# Designing a nanobody against a Paenibacillus HTH LytTR-type domain-containing protein

Target sequence: MNLPLPCINKNKDKVSVFIEEVVLFTVQKNDLLVHTVTEKYILRLQGSLDAFEVIFSPFGFSKLDSGNLVHLAKIKYIDEKLRTAHFDNNLQVNISMPNMHKVKHLPRKTKKTRVDHAI

Starting nanobody (numbered sequentially along the chain, as is the target): QVQLQESGGGLVQAGGSLRLSCATSTHLSNLFFVAWFRQAPGKEREFVAVLFWGDGITDYANSVKNRFTISRDNAKNTVYLQMNSLKPEDTAVYYCAAVRLNRGGHFDESGWNWGQGTQVTVSS

Structure prediction before any mutation:
């Protein structure tokens, strides 16, 4: 079943974001960010990504890095060379090497993009 | 497993009030949330209200906000849904649901435990 999450939008309004619309969660400073394909919000629930992974794993969420919790069914493709997961609207997140097994059956990028490692 | 039992449904005139109860088989501090959902005939089950563990954050569907209040009695391991200013469109079977803290792996199809439901009928 679907569940609304208590969030704050960019205008500081209290809003609800249904978990089925969530693409991923990330951490910024001390905030947990909730990402849909169109917007990002601040989560109003206390807890770690580890705790939320346990609770939301039945909805298909899994951590791919220490700083993200990803709705795996929302991933469009994996860039294996960069170890990144890609979503609509150019949203992407890092995948740590130990977590690459979690996405081994997902589509891979079919075209080559030249990217210099600058960071 | 968490066992959940709803009660308090019935027939009420529009404008009236009912209080639903969700008795749990465990102390409420063991639950991440308790939520109320409802299902009218021929419709999908929809969210009504939720109470989250910890800060006690509550949330409501827009259609029931300011009319319904979710609350708890920790001594009785019970969560309540106070329904005021009832309307005919509130007619549905009401279900409570919960997720246990620190308990991986024992969820229903969505990872939640569900009660059997209680009928609420609001006549005009």
């Amino acid at each position: 079943m679907n569940l609304p999450l208590p969030c704050i939008n960019k205008n500081k309004d209290k809003v609800s974001v249904f978990i089925e619309e969530v693409v991923l969660f990330t951490v910024q400073k001390n905030d947990l960010l909730v990402h849909t394909v169109t917007e990002k919000y601040i989560l109003r629930l206390q807890g770690s990504l580890d705790a939320f992974e346990v609770i939301f794993s039945p909805f298909g969420f899994s951590k791919l890095d220490s700083g993200n919790l990803v709705h795996l069914a929302k991933i469009k493709y994996i860039d294996e060379k960069l170890r990144t997961a890609h979503f609509d609207n150019n949203l992407q997140v890092n995948i740590s090497m130990p977590n690459m097994h979690k996405v081994k059956h997902l589509p891979r990028k079919t075209k080559k993009t030249r990217v210099d490692h600058a960071i | 497993q968490v066992q959940l039992q709803e009660s308090g449904g019935g027939l009420v005139q529009a404008g009236g009030s009912l209080r639903l109860s969700c008795a749990t088989s465990t102390h409420l501090s063991n639950l991440f949330f308790v939520a109320w959902f409802r299902q009218a005939p021929g419709k999908e089950r929809e969210f009504v209200a939720v109470l989250f563990w910890g800060d006690g954050i509550t949330d409501y569907a827009n259609s029931v906000k300011n009319r319904f209040t979710i609350s708890r009695d920790n001594a009785k391991n019970t969560v309540y849904l106070q329904m005021n200013s009832l309307k005919p469109e509130d007619t549905a079977v009401y279900y409570c649901a919960a997720v246990r803290l620190n308990r991986g792996g024992h969820f229903d199809e969505s990872g939640w435990n569900w009660g059997q439901g209680t009928q609420v009928t609001v006549s005009s």

Every structure and every effect on binding described here is a computer prediction, not a measurement.

## 1. F52Y and G105T

In the binder, F52 of CDR2 rests against the target's P6 and L45, while G105 of CDR3 makes no lasting contact. If the starting design acquires F52Y and G105T, which way does binding move?

Prediction: upward, most likely. Y52 keeps those contacts and adds a hydrogen bond to the backbone of target P4, and the binder's I57 now meets target R44. T105 stays off the target, so the tyrosine hydroxyl is the likelier cause, though it is not tested alone. This variant becomes the parent, the best design so far.

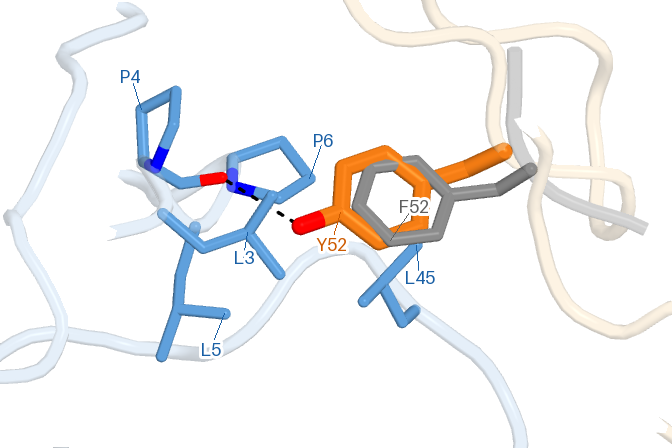
F52Y near target P4, P6 and L45, with the old side chain gray, the new one orange and target residues blue. These views use one predicted model apiece and draw its polar contacts as dashes; the text counts only contacts that most of the models share.

## 2. F33K, N102V and F107Y

The binder's F33, in CDR1, lies against target L3. N102 and F107, in CDR3, have no stable contacts. Is the variant with F33K, N102V and F107Y a stronger binder than the parent, or a weaker one?

Prediction: a much weaker one. The nanobody docks differently, with K33 hydrogen-bonding to target N94 and the backbone of L82, while V102 and Y107 find no partner. A charged lysine is a poor match for leucine, which may be why the original pose is lost. The parent is kept.

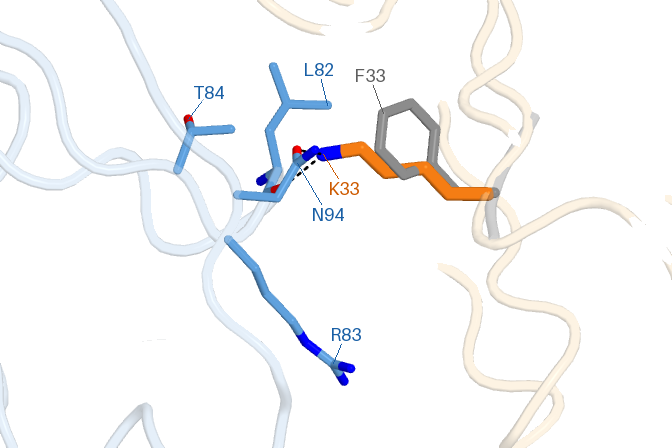
F33K with target L82 and N94, the parent overlaid on the variant's pose.

## 3. D55S and D59G

In CDR2, D55 grazes target R44, and D59 touches target P4 and hydrogen-bonds to S16. Are D55S and D59G together predicted to make a better binder?

Prediction: no, a worse one. S55 only brushes target R44 and L45, and G59 loses hold of the target. The binder's F107 reaches target A51, but its F33 leaves L3. Removing the aspartate that bonds to S16 is the probable cost. Neither substitution is retained.

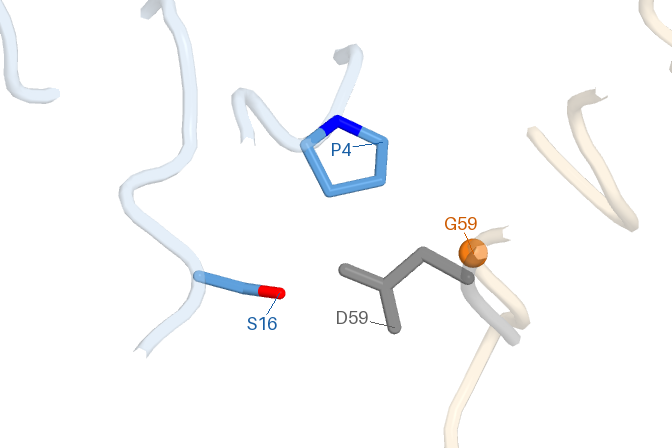
D59G beside target P4 and S16.

## 4. Y52H and V99I

The binder's Y52 bonds to the target's P4 backbone and lies against P6 and L45. V99, in CDR3, touches I55 on a target helix. Is the effect of Y52H with V99I on affinity enhancing, neutral or detrimental?

Prediction: detrimental. The pose shifts and H52 retains only target P6, while I99 still meets I55. Histidine may be too short to span the site that tyrosine fills, although the bulkier I99 could also contribute. The parent stands.

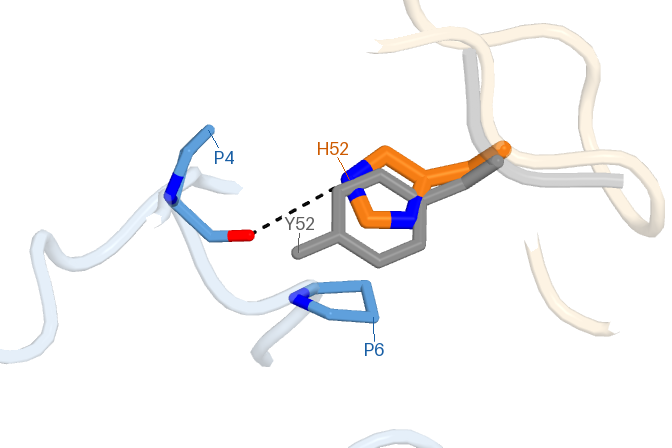
Y52H near target P4 and P6, the parent overlaid on the variant's pose.

## 5. F32W and F33K

In CDR1, F32 sits against the target's F52 and I55, and F33 against its L3. Suppose the parent takes on F32W and F33K: where does binding go?

Prediction: sharply downward. No reliable binding pose emerges, so there are no new contacts to read. Both variants carrying F33K fare very badly, which casts suspicion on a charge beside target L3, but tryptophan might also crowd its site. Both substitutions are dropped.

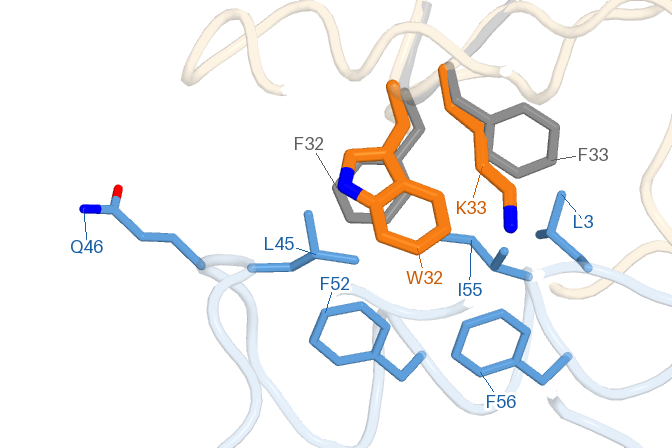
F32W and F33K, placed in the parent's pose, near target L3, F52 and I55.

## 6. F32Y, D55E and I57V

The binder's F32 contacts target F52 and I55. In CDR2, D55 skims target R44, and I57 touches P6 and R44. Which better describes the variant with F32Y, D55E and I57V, stronger or weaker than the parent?

Prediction: stronger. Y32 keeps the hydrophobic contacts, leans on target Q46 and hydrogen-bonds to its backbone. E55 still only skims R44, and V57 keeps P6 alone. Tyrosine plausibly suits this spot, where nonpolar side chains border an accessible loop backbone, but the credit cannot be divided. All three substitutions enter the new parent.

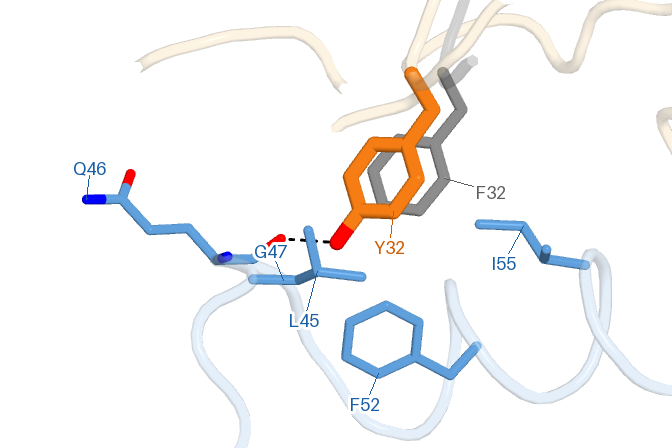
F32Y among target Q46, F52 and I55.

## 7. Y52L and F107Y

The binder's Y52 engages target P4, P6 and L45, and its F107 now touches target V54. Is the variant with Y52L and F107Y predicted to be the better binder?

Prediction: no, far worse. The pose changes, leaving L52 against target P4 only. Y107 lands among target V27, D31, L32, G47 and S48, and forms a backbone-to-backbone hydrogen bond with N30. Leucine has neither ring nor hydroxyl, so an anchor has probably been lost, though F107Y may play a part. The parent is unchanged.

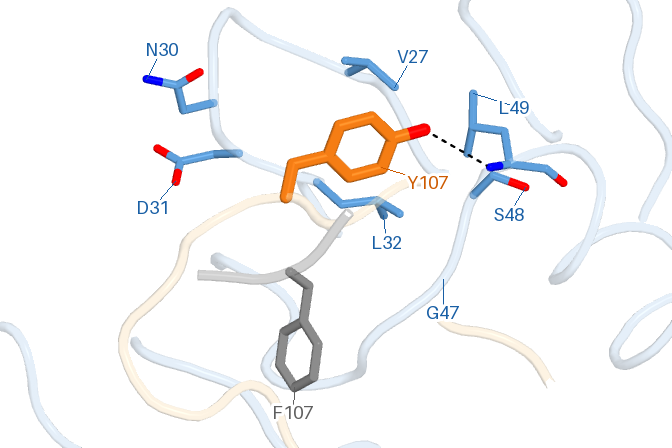
F107Y among target V27, N30, D31, L32, G47 and S48, the parent overlaid on the variant's pose.

## 8. F33Y, F107I and S110V

The binder's F33 meets target L3, while in CDR3, F107 meets target V54 and S110 meets P58. Would you class F33Y, F107I and S110V as enhancing, neutral or detrimental for affinity?

Prediction: detrimental. Y33 stays on target L3, I107 touches D50, A51 and V54, and V110 moves to V54 and I55. This broader coverage of the target helix does not explain the decline. One possibility is that the Y33 hydroxyl sits poorly in nonpolar surroundings. None of the three is kept.

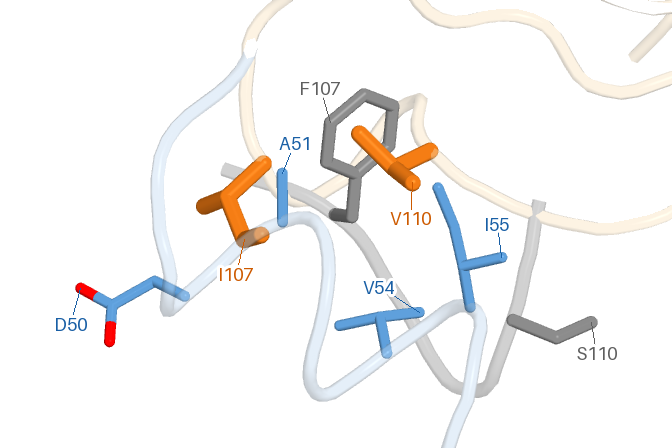
S110V and F107I along target D50, A51, V54 and I55, the parent overlaid on the variant's pose.

## 9. V57I and S110N

The binder's V57 rests on target P6, and its S110 on target P58. Imagine the parent with V57I, which restores the starting residue, and S110N. Which direction does binding take?

Prediction: upward, most likely. I57 touches P6 just as valine did, and N110 has no lasting contact. Isoleucine may cover the proline a little more fully, but the contacts offer no clear explanation. This variant takes over as parent.

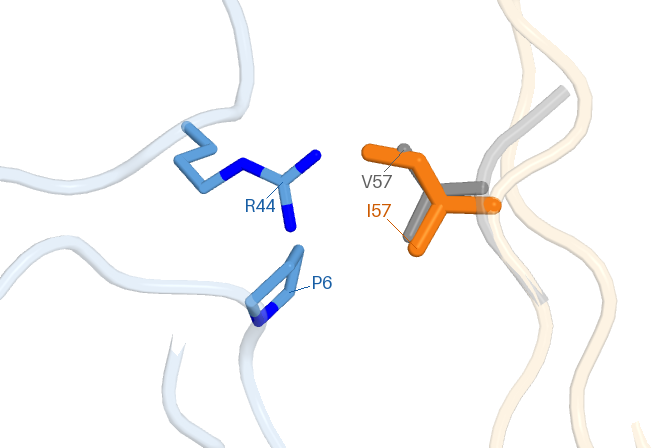
V57I near target P6 and R44.

## 10. E55R, F107Y and D108S

The binder's E55 brushes target R44. Its F107 now lies along target D50, A51 and V54, and its D108 grazes V54. Do E55R, F107Y and D108S give a stronger binder or a weaker one?

Prediction: neither; it binds about equally. R55 and S108 make no stable contact, and Y107 keeps only V54. Tolerance of a charge reversal suggests that binder position 55 forms no important salt bridge with R44. F107Y is also tolerated here, pointing suspicion at its companions in variants 2 and 7. The parent stays.

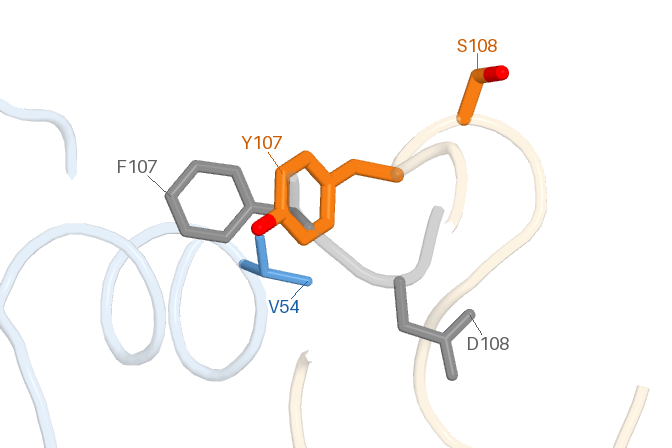
F107Y and D108S near target V54, the parent overlaid on the variant's pose.

## 11. R103L and G104S

Neither R103 nor G104, both in CDR3, holds a contact with the target. Is the variant with R103L and G104S predicted to outperform the parent?

Prediction: no, the two are comparable. L103 reaches target V54 and I55, while S104 stays clear. The binder's N110 picks up target P58, but its F107 loses A51. The loop seems to exchange contacts along the helix without net benefit. These substitutions are not carried forward.

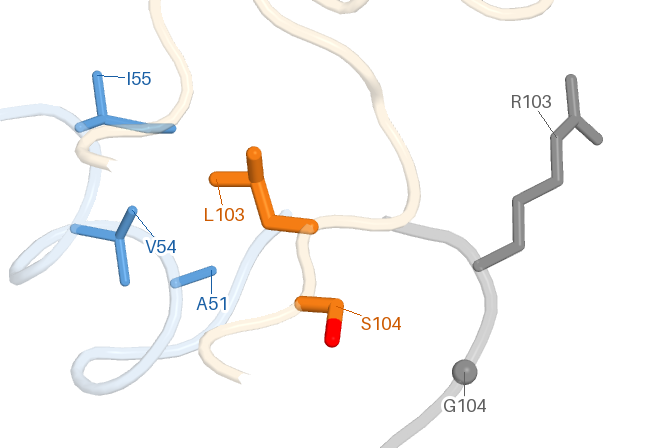
R103L and G104S near target A51, V54 and I55, the parent overlaid on the variant's pose.

## 12. Y32F and G54L

The binder's Y32 nestles against target L45, F52 and I55 and bonds to the Q46 backbone. G54, in CDR2, has no regular partner. Is the effect of Y32F with G54L on affinity enhancing, neutral or detrimental?

Prediction: neutral. F32 keeps the hydrophobic contacts but loses the hydrogen bond. L54 settles against target Q46, and the binder's E55 now touches L45 and bonds to the Q46 backbone. These additions may compensate for the missing hydroxyl. The parent is retained.

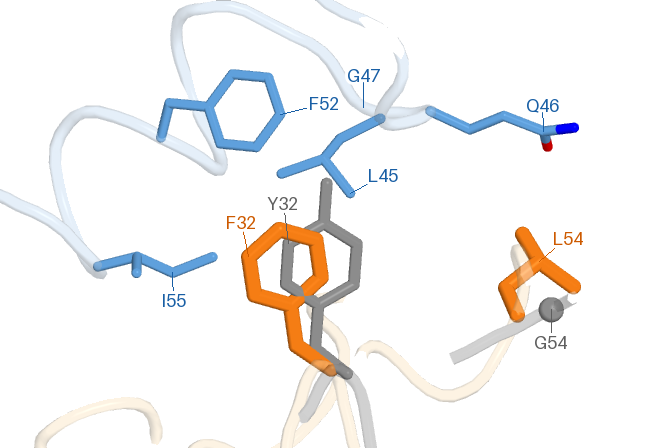
Y32F and G54L around target L45, Q46, F52 and I55.

## 13. N30S and G54L

The binder's N30, in CDR1, and G54 both lack persistent target contacts. If the parent gains N30S and G54L, which way does binding move?

Prediction: probably nowhere. S30 stays off the target and L54 merely grazes Q46. The binder's E55 again touches target L45 and bonds to the Q46 backbone. With Y32 still present, those extra contacts apparently add little. The parent remains in place.

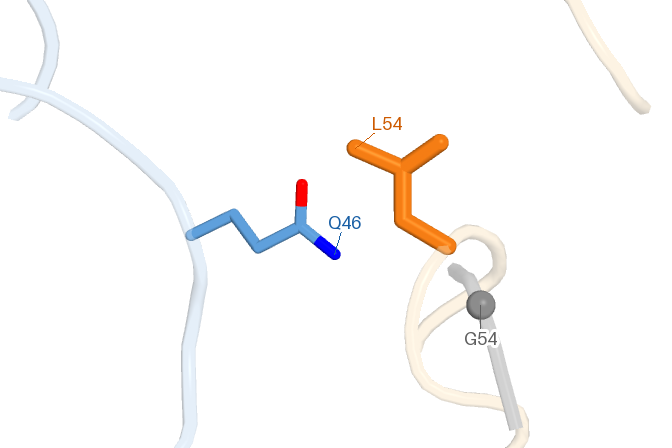
G54L beside target Q46.

## 14. Y32F and V99I

The binder's Y32 bonds to the target's Q46 backbone and shares target I55 with the binder's V99. With Y32F and V99I, is the variant stronger or weaker than the parent?

Prediction: weaker. F32 stays against target L45, F52 and I55 without the hydrogen bond, I99 stays on I55, and the binder's W112 gains target P58. Unlike in variant 12, no replacement bond to Q46 appears, which could account for the drop. So could crowding by isoleucine, since both variants with V99I lose ground. Neither substitution is adopted.

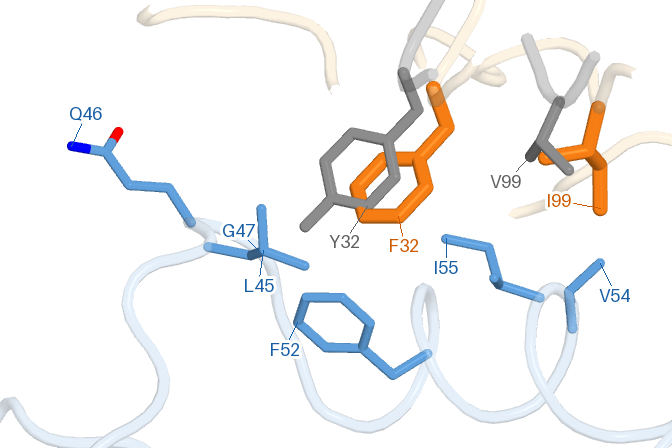
Y32F and V99I near target L45, Q46, F52 and I55.

## 15. F33Y and I57Q

The binder's F33 lies against target L3, and its I57 against target P6. Are F33Y and I57Q predicted to improve on the parent?

Prediction: no, binding is far worse. Y33 touches target L3 and L45, but Q57 leaves P6 and only skims R44. The binder's V50 loses L3, and its F107 slides from target V54 to F52 and I55. Both substitutions bring polar groups to hydrophobic contacts, which probably unsettles the fit. The parent is kept.

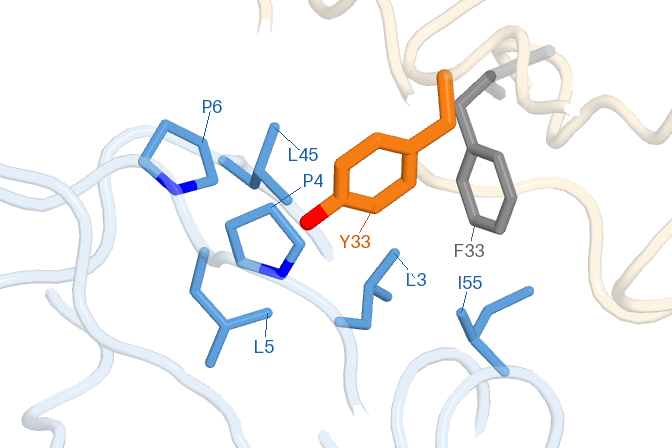
F33Y near target L3 and L45.

## What this target wants

The best design is variant 9, which differs from the start by F32Y, F52Y, D55E, G105T and S110N. It is predicted to bind far better than the starting nanobody, with moderate confidence in the modelled interface.

Final sequence: QVQLQESGGGLVQAGGSLRLSCATSTHLSNLYFVAWFRQAPGKEREFVAVLYWGEGITDYANSVKNRFTISRDNAKNTVYLQMNSLKPEDTAVYYCAAVRLNRGTHFDENGWNWGQGTQVTVSS

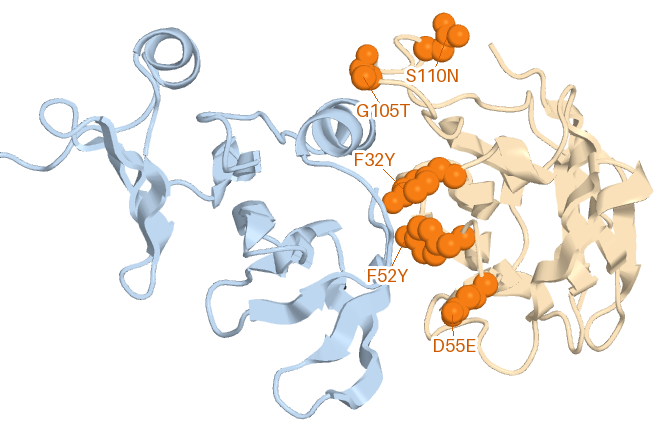
The final complex, with the target pale blue, the binder pale orange and side chains that differ from the start as orange spheres.

The predictions favor hydrophobic cover for the target's N-terminal stretch. The binder's F37 and W114 meet M1, its F33, F47 and V50 gather around L3, and its I57 rests on P6. On the target helix, the binder's V99 touches I55 and its F107 lies along D50, A51 and V54, while its W112 contacts F59 and bonds to the I55 backbone. The framework residues, V50 and W112 are never varied, so their roles rest on modelled contacts alone.

Polar groups are favored where they have a partner. Tyrosines at binder positions 32 and 52 combine ring packing with hydrogen bonds to the backbones of target Q46 and P4, respectively, and the aspartate at binder position 59 bonds to target S16.

Although substitutions are always tested in combination, the predictions argue against lysine or tyrosine at binder position 33, histidine or leucine at 52, glutamine at 57, glycine at 59 and isoleucine at 99. Binder positions 30, 54, 55, 103, 104 and 108 appear tolerant, but extra contacts there bring no predicted gain.